Student: Here is a nanobody designed against a 5-formyltetrahydrofolate cyclo-ligase from Alphaproteobacteria.

Target: MSEAAAKASLRSLLAQRRSALDPAWRKQASLRLAEQASGLPAPRHGGVVAGYLPIGEEIDPWPLIGVLTGAQCPVAAPVVVGKGRPLEFRILREGEPLEAGVMGTRHPAAGAPVVEPDFLIVPLLGFDRQGYRLGYGGGFYDRTLARLRRQRAIVAAGVAFDEQEVDSLPRGAHDERLDWIVTPTRLLAMSDM

Starting nanobody: QVQLVESGGGLVQAGGSLRLSCAASGYTDSIALMGWFRQAPGKEREGVAAMILPDDGKLYADSVKGRFTISRDKGKNTVYLQMDSLKPEDTATYYCAALARDENRLYKWHWGQGTQVTVSS

A model of the two together, with the target as the first chain:
């Protein structure tokens, strides 16, 4: 089976697994992520923490981000700026409306400051204990992490329900490894070899 | 739209105790977390303790673990911070804070006016 076919099959399985979760638990689990904040590296003073604006049944990272930053770090959200391109990140400002983006996403308006985050909370459909994630197929975070890592030290933390774990993910040459995986019940440091 | 009123600060000798309280009003159903931050003069505001609602998950700064206890009055939107074995280093303005969800599914901090805690040696 090709890497692409294996990933497509896993995406379907993992999407079904996530949809099978109790909706009340999905909401509660997003709040439970926040309990893991003290075990993560502190964001750099003056650094930008990027989250994502959850769509559909994605776990909501924003309670965790709120605790992690303590209102002391700017927060940003990703913008898809073109097929095959790394994500752009724009500051989230209180009271400013969000614009519709591709694939049902929302993002800060074009007038919001563009920034380079050094702490990223990353969405995923699946993860393994080696620190790899299965995304939605666009490659945006792999390109983004690769670009940012060439320029600066960053923390990339994936967030997930516990049920999104698999034993081993198919890997391509350009798949970027996460530094951390955070679930409602676990904080996994991927630096362990 | 979330309003926070704290009380219970004051002057106490080292080794003593104080209990802070914070009542939330307004759109309290949007609150995911209530807790306490503190700020000493010339220092940055830092987190002290928090309670994740509704299941009462608890978070503590390392500097206060074992000495401070957060609790709440179920049925009311009131949280308490019991501060025991107080040290001069605990002297600060203590702010009640709530992390609440807005219409964009983003969480924002809301703050009380602050209450002074002074621990004399």

With both chains numbered sequentially, not by an antibody scheme, how does it sit?

Tutor: All structures and effects on binding here come from computed models of the complex, not from measurement. The binder's CDR3 covers the target's helical stretch around Trp62, Pro63 and Gly66, and reaches nearby loops. CDR2 meets another helix, where binder Asp55 forms a salt bridge with target Arg32. Framework residues touch target His45, Gly70 and Gln72. This design is our incumbent until a mutant outscores it.

Student: What does p.Tyr107Ile in CDR3 do?

Tutor: It scores far below the incumbent. Tyr107 lies against target Trp62 and Pro63, whereas the mutant cannot be placed reliably. A flat ring probably suits those target rings better than a branched chain does.

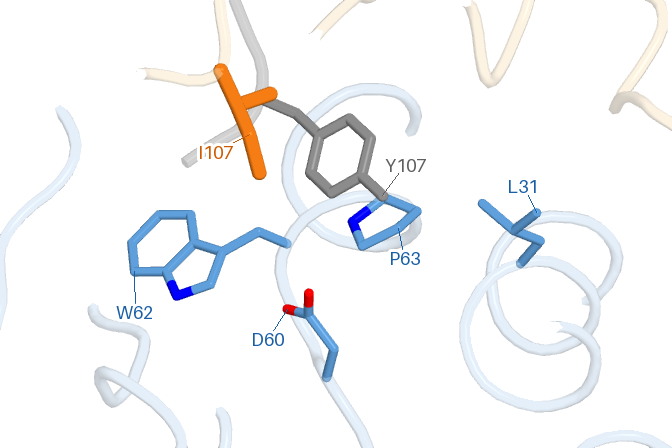
The p.Tyr107Ile mutant laid onto the earlier pose near Trp62 and Pro63, with the old side chain gray, the new one orange and target residues blue. Each close-up shows one of several predicted models, with close polar atoms joined by dashes; the text follows the consensus of the predictions, so the two can differ.

Student: And p.Leu59Tyr in CDR2?

Tutor: It is predicted to impair binding severely. Leu59 only grazes target Ala34, Glu35 and Val67, and tyrosine yields no dependable pose. There may be too little room for its ring.

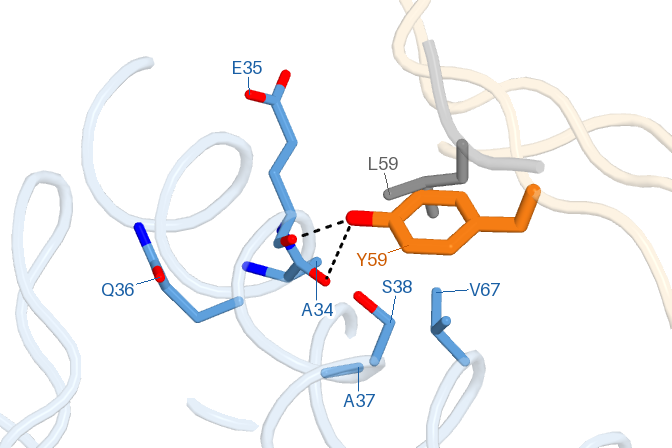
Mutation p.Leu59Tyr near target Ala34, Glu35 and Val67.

Student: What about p.Leu99Tyr with p.Tyr107Met, both in CDR3?

Tutor: That mutant scores below the incumbent. Leu99 rests on target Pro63 and Gly66; tyrosine keeps Gly66 and hydrogen-bonds to the Trp62 backbone, while Met107 keeps only Trp62. Both positions lose Pro63, the pose shifts, and binder Trp109 loses its hydrogen bond to the target's Gly66 backbone. Neither mutation can be blamed alone.

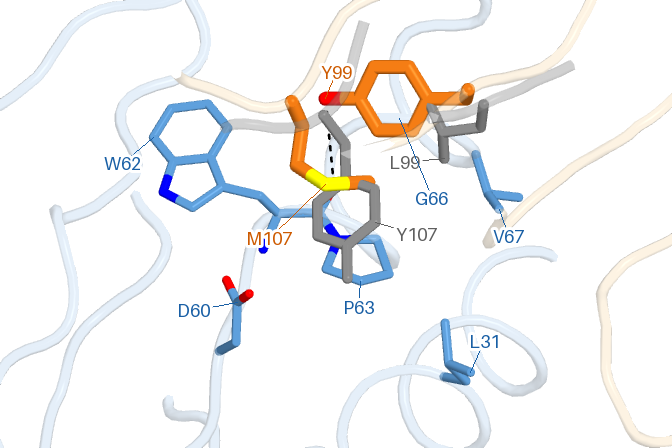
Mutations p.Leu99Tyr and p.Tyr107Met near target Trp62, Pro63 and Gly66.

Student: How does p.Leu33Met in CDR1 fare with p.Leu106Ile in CDR3?

Tutor: By the model, this mutant is much less likely to bind. Met33 meets target Val67 more fully than leucine does, but Ile106 loses target Leu92 while keeping Leu53 and Trp62. Branching nearer the backbone may fit that hydrophobic patch poorly, though the methionine could also be responsible.

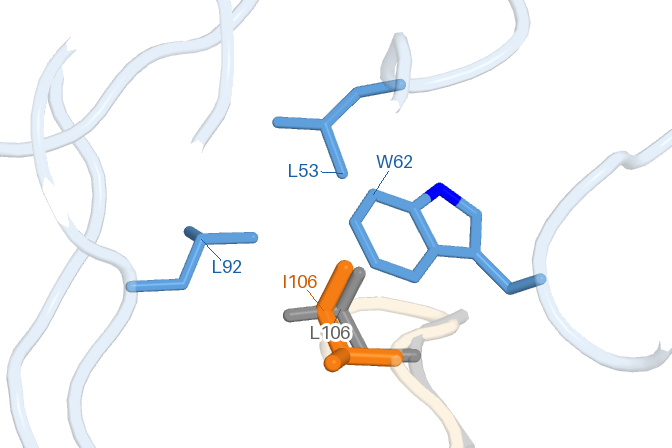
Mutation p.Leu106Ile among target Leu53, Trp62 and Leu92.

Student: And p.Tyr107Lys with p.Lys108Arg?

Tutor: The pair scores far below the incumbent. With no trustworthy pose, neither Tyr107's ring contacts nor Lys108's contact with target Glu94 can be followed. Arginine preserves the charge at 108, so I suspect the lysine placed beside target Trp62, but this mutant cannot separate them.

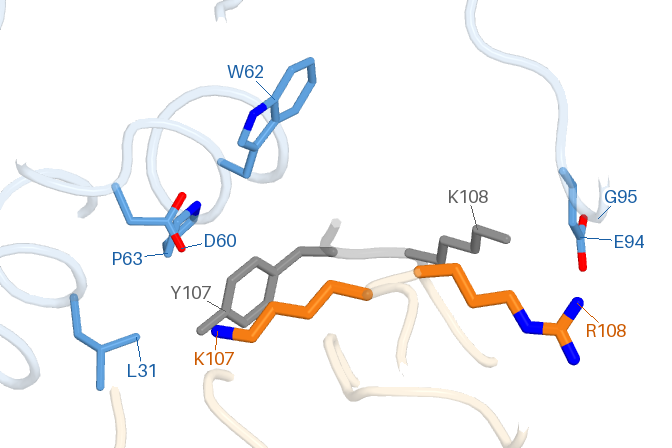
Mutations p.Tyr107Lys and p.Lys108Arg laid onto the earlier pose near target Trp62, Pro63 and Glu94.

Student: What happens with p.Leu99Gln?

Tutor: Predicted binding is greatly impaired, and the model finds no convincing placement. Glutamine is about leucine's size, but its amide probably lacks good partners on the surface formed by target Pro63 and Gly66.

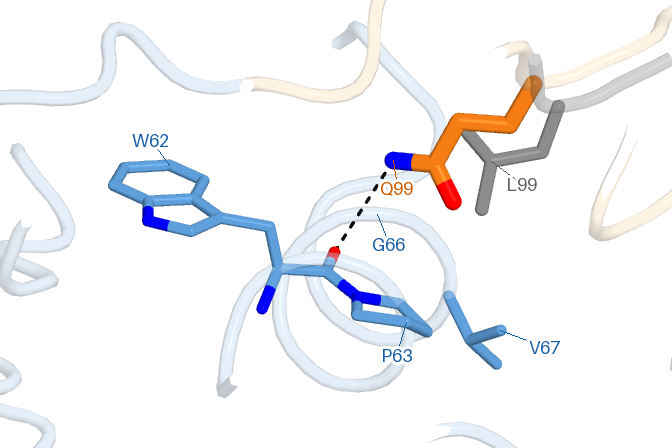
Mutation p.Leu99Gln near target Pro63 and Gly66.

Student: What about p.Leu33Val?

Tutor: It scores far above the incumbent and replaces it. Leucine only brushes target Val67, while valine nestles against it. A smaller side chain making better contact suggests that it lets the two surfaces settle together.

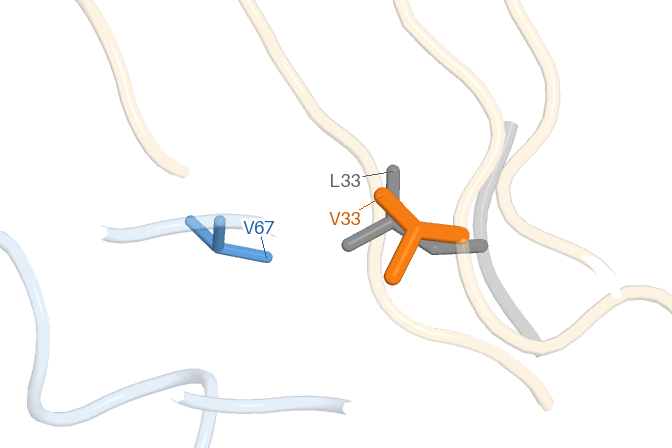
Mutation p.Leu33Val beside target Val67.

Student: With Val33 in place, what do p.Ala32Asp in CDR1 and p.Ile52Lys in CDR2 do?

Tutor: They make binding much less likely, by the model, and leave the pose uncertain. In the incumbent, Ala32 skims target Leu31, and Ile52 sits against target Leu31, Ala34 and Glu35. Either new charge could be costly against that largely hydrophobic surface, even with Glu35 near the lysine.

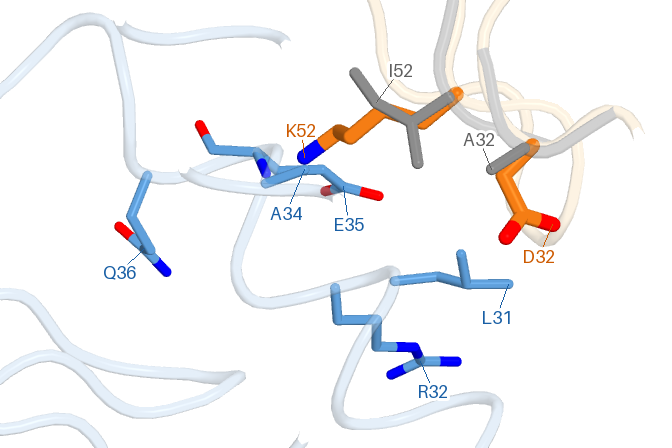
Mutations p.Ile52Lys and p.Ala32Asp laid onto the earlier pose near target Leu31, Ala34 and Glu35.

Student: And p.Ile52Val with p.Asp102Leu in CDR3?

Tutor: Together they are predicted to improve binding, and both are carried forward. Val52 keeps isoleucine's contacts with target Leu31, Ala34 and Glu35. Asp102 has no steady partner, while Leu102 lightly touches target Glu94. Removing an acid near that glutamate may help, but neither mutation is isolated.

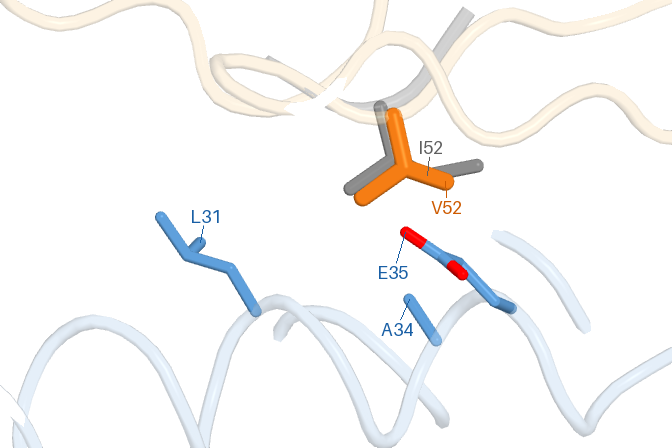
Mutation p.Ile52Val against target Leu31, Ala34 and Glu35.

Student: How does p.Gly57Asp in CDR2 score?

Tutor: Far below the incumbent. Glycine scarcely reaches target Glu35, whereas aspartate presses a like charge against it, which probably repels. Binder Asp55 gains contact with Glu35 but loses its hydrogen bond to target Gln28, and binder Val33 leaves target Val67.

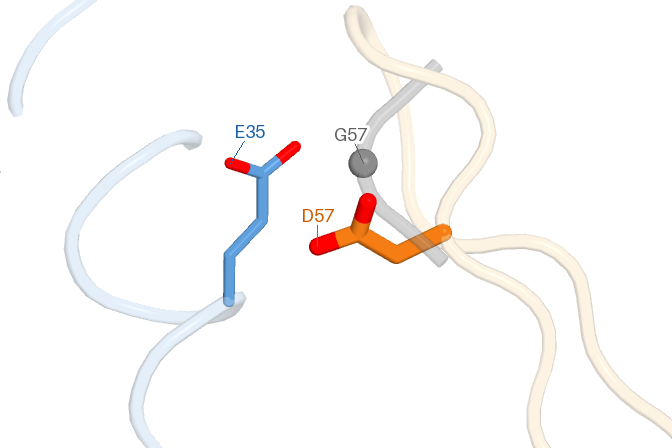
Mutation p.Gly57Asp beside target Glu35.

Student: What about p.Leu99Lys?

Tutor: A large loss of binding is predicted, with no reliable pose. Target Pro63 and Gly66, where leucine rests, offer no opposite charge, so burying lysine there is probably expensive.

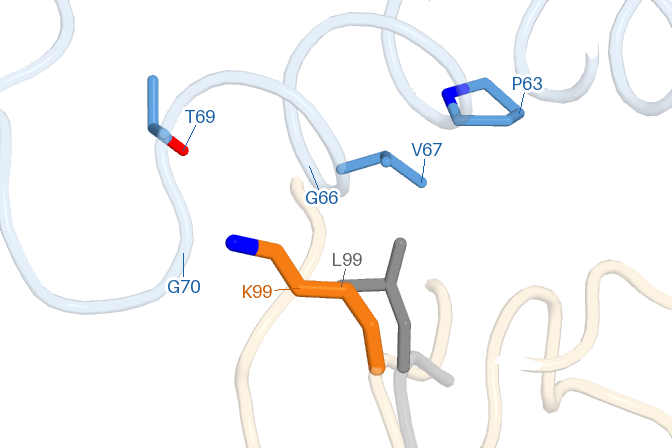
Mutation p.Leu99Lys near target Pro63 and Gly66.

Student: And p.Tyr107Leu?

Tutor: It also scores far below the incumbent. Leucine still touches target Trp62 and Pro63, and binder Arg101 gains a salt bridge to target Asp60, so the contacts alone don't explain the drop. Perhaps tyrosine's broad face covers that surface better.

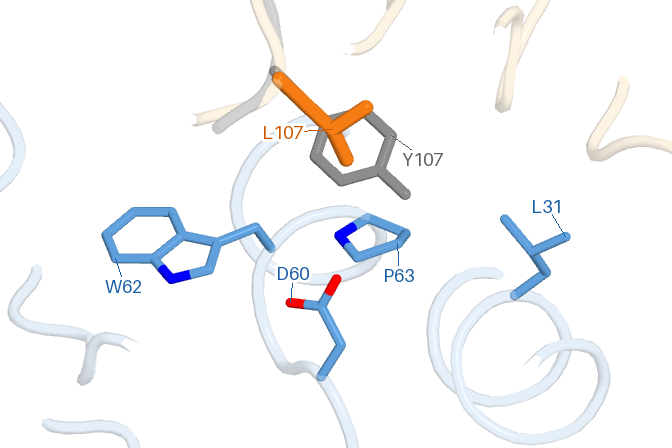
Mutation p.Tyr107Leu near target Asp60, Trp62 and Pro63.

Student: What does p.Leu99Val do?

Tutor: The model rates it much less likely to bind and cannot settle on a pose. Valine may be too short to span target Pro63 and Gly66 as leucine does. Being hydrophobic is apparently not enough here.

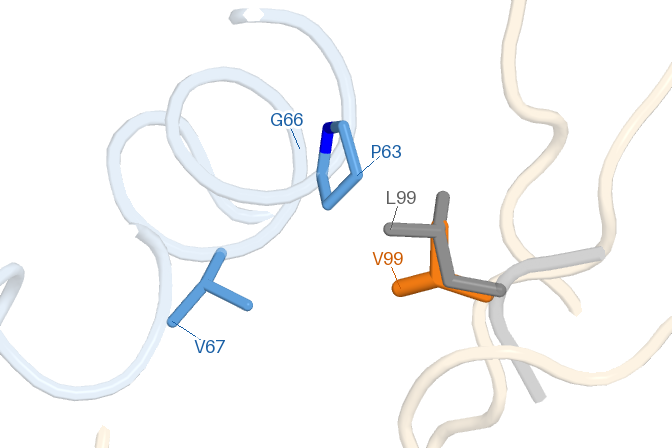
Mutation p.Leu99Val near target Pro63 and Gly66.

Student: And p.Pro54Ile in CDR2?

Tutor: This mutant scores above the incumbent and takes over. Proline just grazes target Leu31; isoleucine lies against both Leu31 and Gln28. Binder Asp55 loses its hydrogen bond to Gln28 but gains packing with target Arg32, and binder Leu59 reaches target Ser38. Fuller coverage of this helix plausibly outweighs the lost bond.

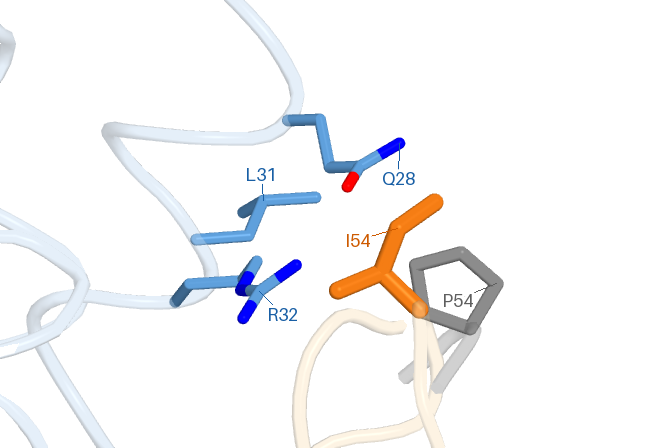
Mutation p.Pro54Ile near target Gln28, Leu31 and Arg32.

Student: How does p.Tyr107Ile fare in this new background?

Tutor: It is predicted to impair binding, though less severely than before. Isoleucine now holds a pose against target Trp62 and Pro63, and the salt bridge from binder Arg101 to target Asp60 appears. However, binder Leu59 loses target Ser38 and binder Leu102 loses target Glu94, suggesting that tyrosine helps seat the wider interface.

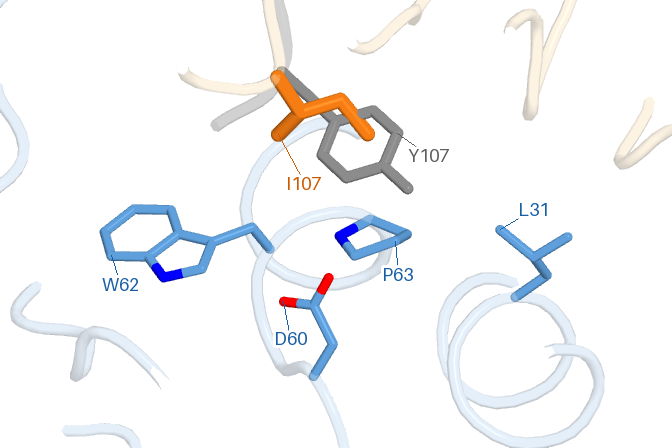
Mutation p.Tyr107Ile near target Asp60, Trp62 and Pro63.

Student: What about p.Arg105Asn in CDR3?

Tutor: It scores about level with the incumbent, so arginine stays. Arg105 only skirts target Pro54 and Asp60, and asparagine keeps a faint touch on Asp60. This position seems to contribute little.

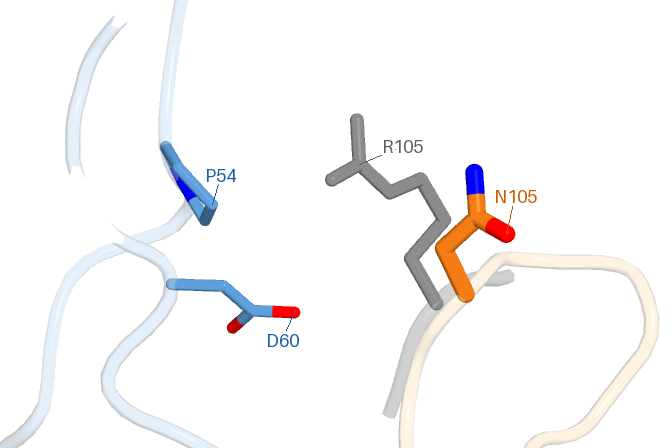
Mutation p.Arg105Asn near target Pro54 and Asp60.

Student: And p.Ile54Tyr with p.Tyr107Ile?

Tutor: That combination falls far below the incumbent. Tyr54 keeps target Gln28 and Leu31, adds Arg32 and hydrogen-bonds to Gln28, while Ile107 still meets target Trp62 and Pro63. Binder Arg101 and Arg105 gain salt bridges, but binder Val52, Asp55 and Leu59 lose packing along the helix facing CDR2. Since p.Tyr107Ile alone costs less, Tyr54 probably adds to the damage, perhaps by crowding its neighbours.

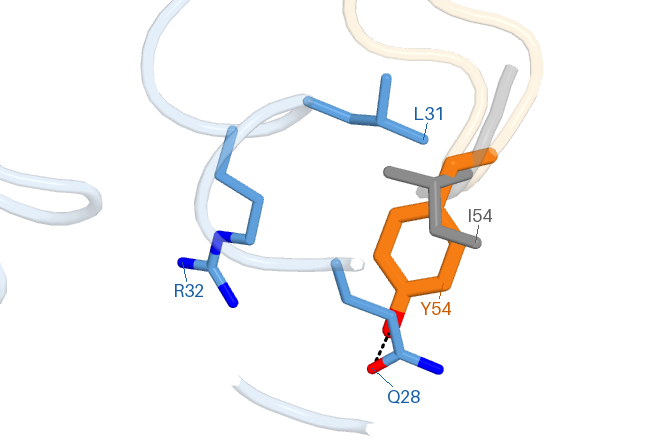
Mutation p.Ile54Tyr near target Gln28, Leu31 and Arg32.

Student: What do p.Ala32Glu and p.Asp55Tyr do?

Tutor: They are predicted to impair binding greatly. Glu32 brings a charge against target Leu31, which alanine only skims. Tyr55 escapes aspartate's like-charge proximity to target Glu35 and hydrogen-bonds to it and to the Arg32 backbone, but gives up the Arg32 salt bridge. Binder Val33 also loses target Val67, and binder Val52 loses Ala34 and Glu35. Either mutation could be at fault.

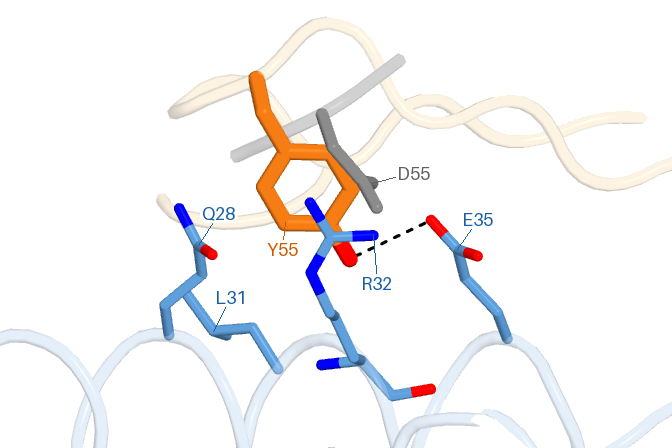
Mutation p.Asp55Tyr near target Gln28, Arg32 and Glu35.

Student: Which design is best overall?

Tutor: The one carrying p.Leu33Val, p.Ile52Val, p.Pro54Ile and p.Asp102Leu. It scores far above the start, and its interface is predicted with confidence.

Final nanobody: QVQLVESGGGLVQAGGSLRLSCAASGYTDSIAVMGWFRQAPGKEREGVAAMVLIDDGKLYADSVKGRFTISRDKGKNTVYLQMDSLKPEDTATYYCAALARLENRLYKWHWGQGTQVTVSS

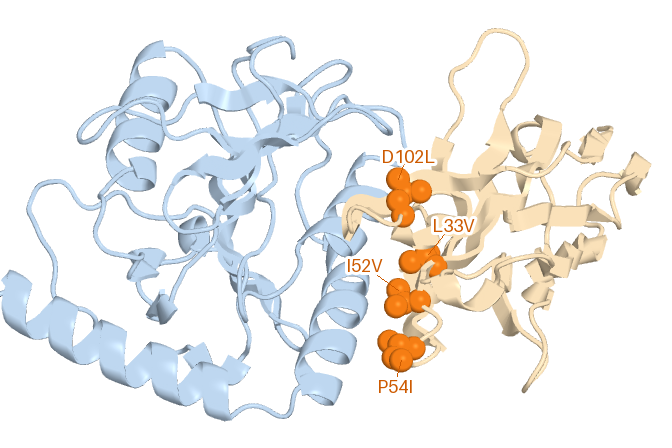
The whole final complex, with the target pale blue, the binder pale orange and side chains that differ from the start as orange spheres.

Student: So what does this target want from a binder?

Tutor: The predictions favor closely fitted hydrophobic side chains. In CDR3, that means leucine at 99 over target Pro63 and Gly66, and tyrosine at 107 against target Trp62 and Pro63. Binder Leu106, on target Leu53, Trp62 and Leu92, and Trp109, bonded to the target's Gly66 backbone, complete that core. In CDR1, compact valine at 33 suits target Val67. In CDR2, isoleucine at 54 and a branched hydrophobe at 52 cover the helix from target Gln28 to Glu35. The best design also pairs binder Asp55 with target Arg32 and binder Lys108 with target Glu94, though neither salt bridge is tested alone.

The predictions disfavor polar, charged or shorter residues at binder position 99, losing the ring at 107, an acid at 57 and tyrosine at 59. Paired mutations also cast doubt on charges at 32 and 52 and on tyrosine at 54. New hydrogen bonds and salt bridges do not rescue mutants that disturb the modelled fit.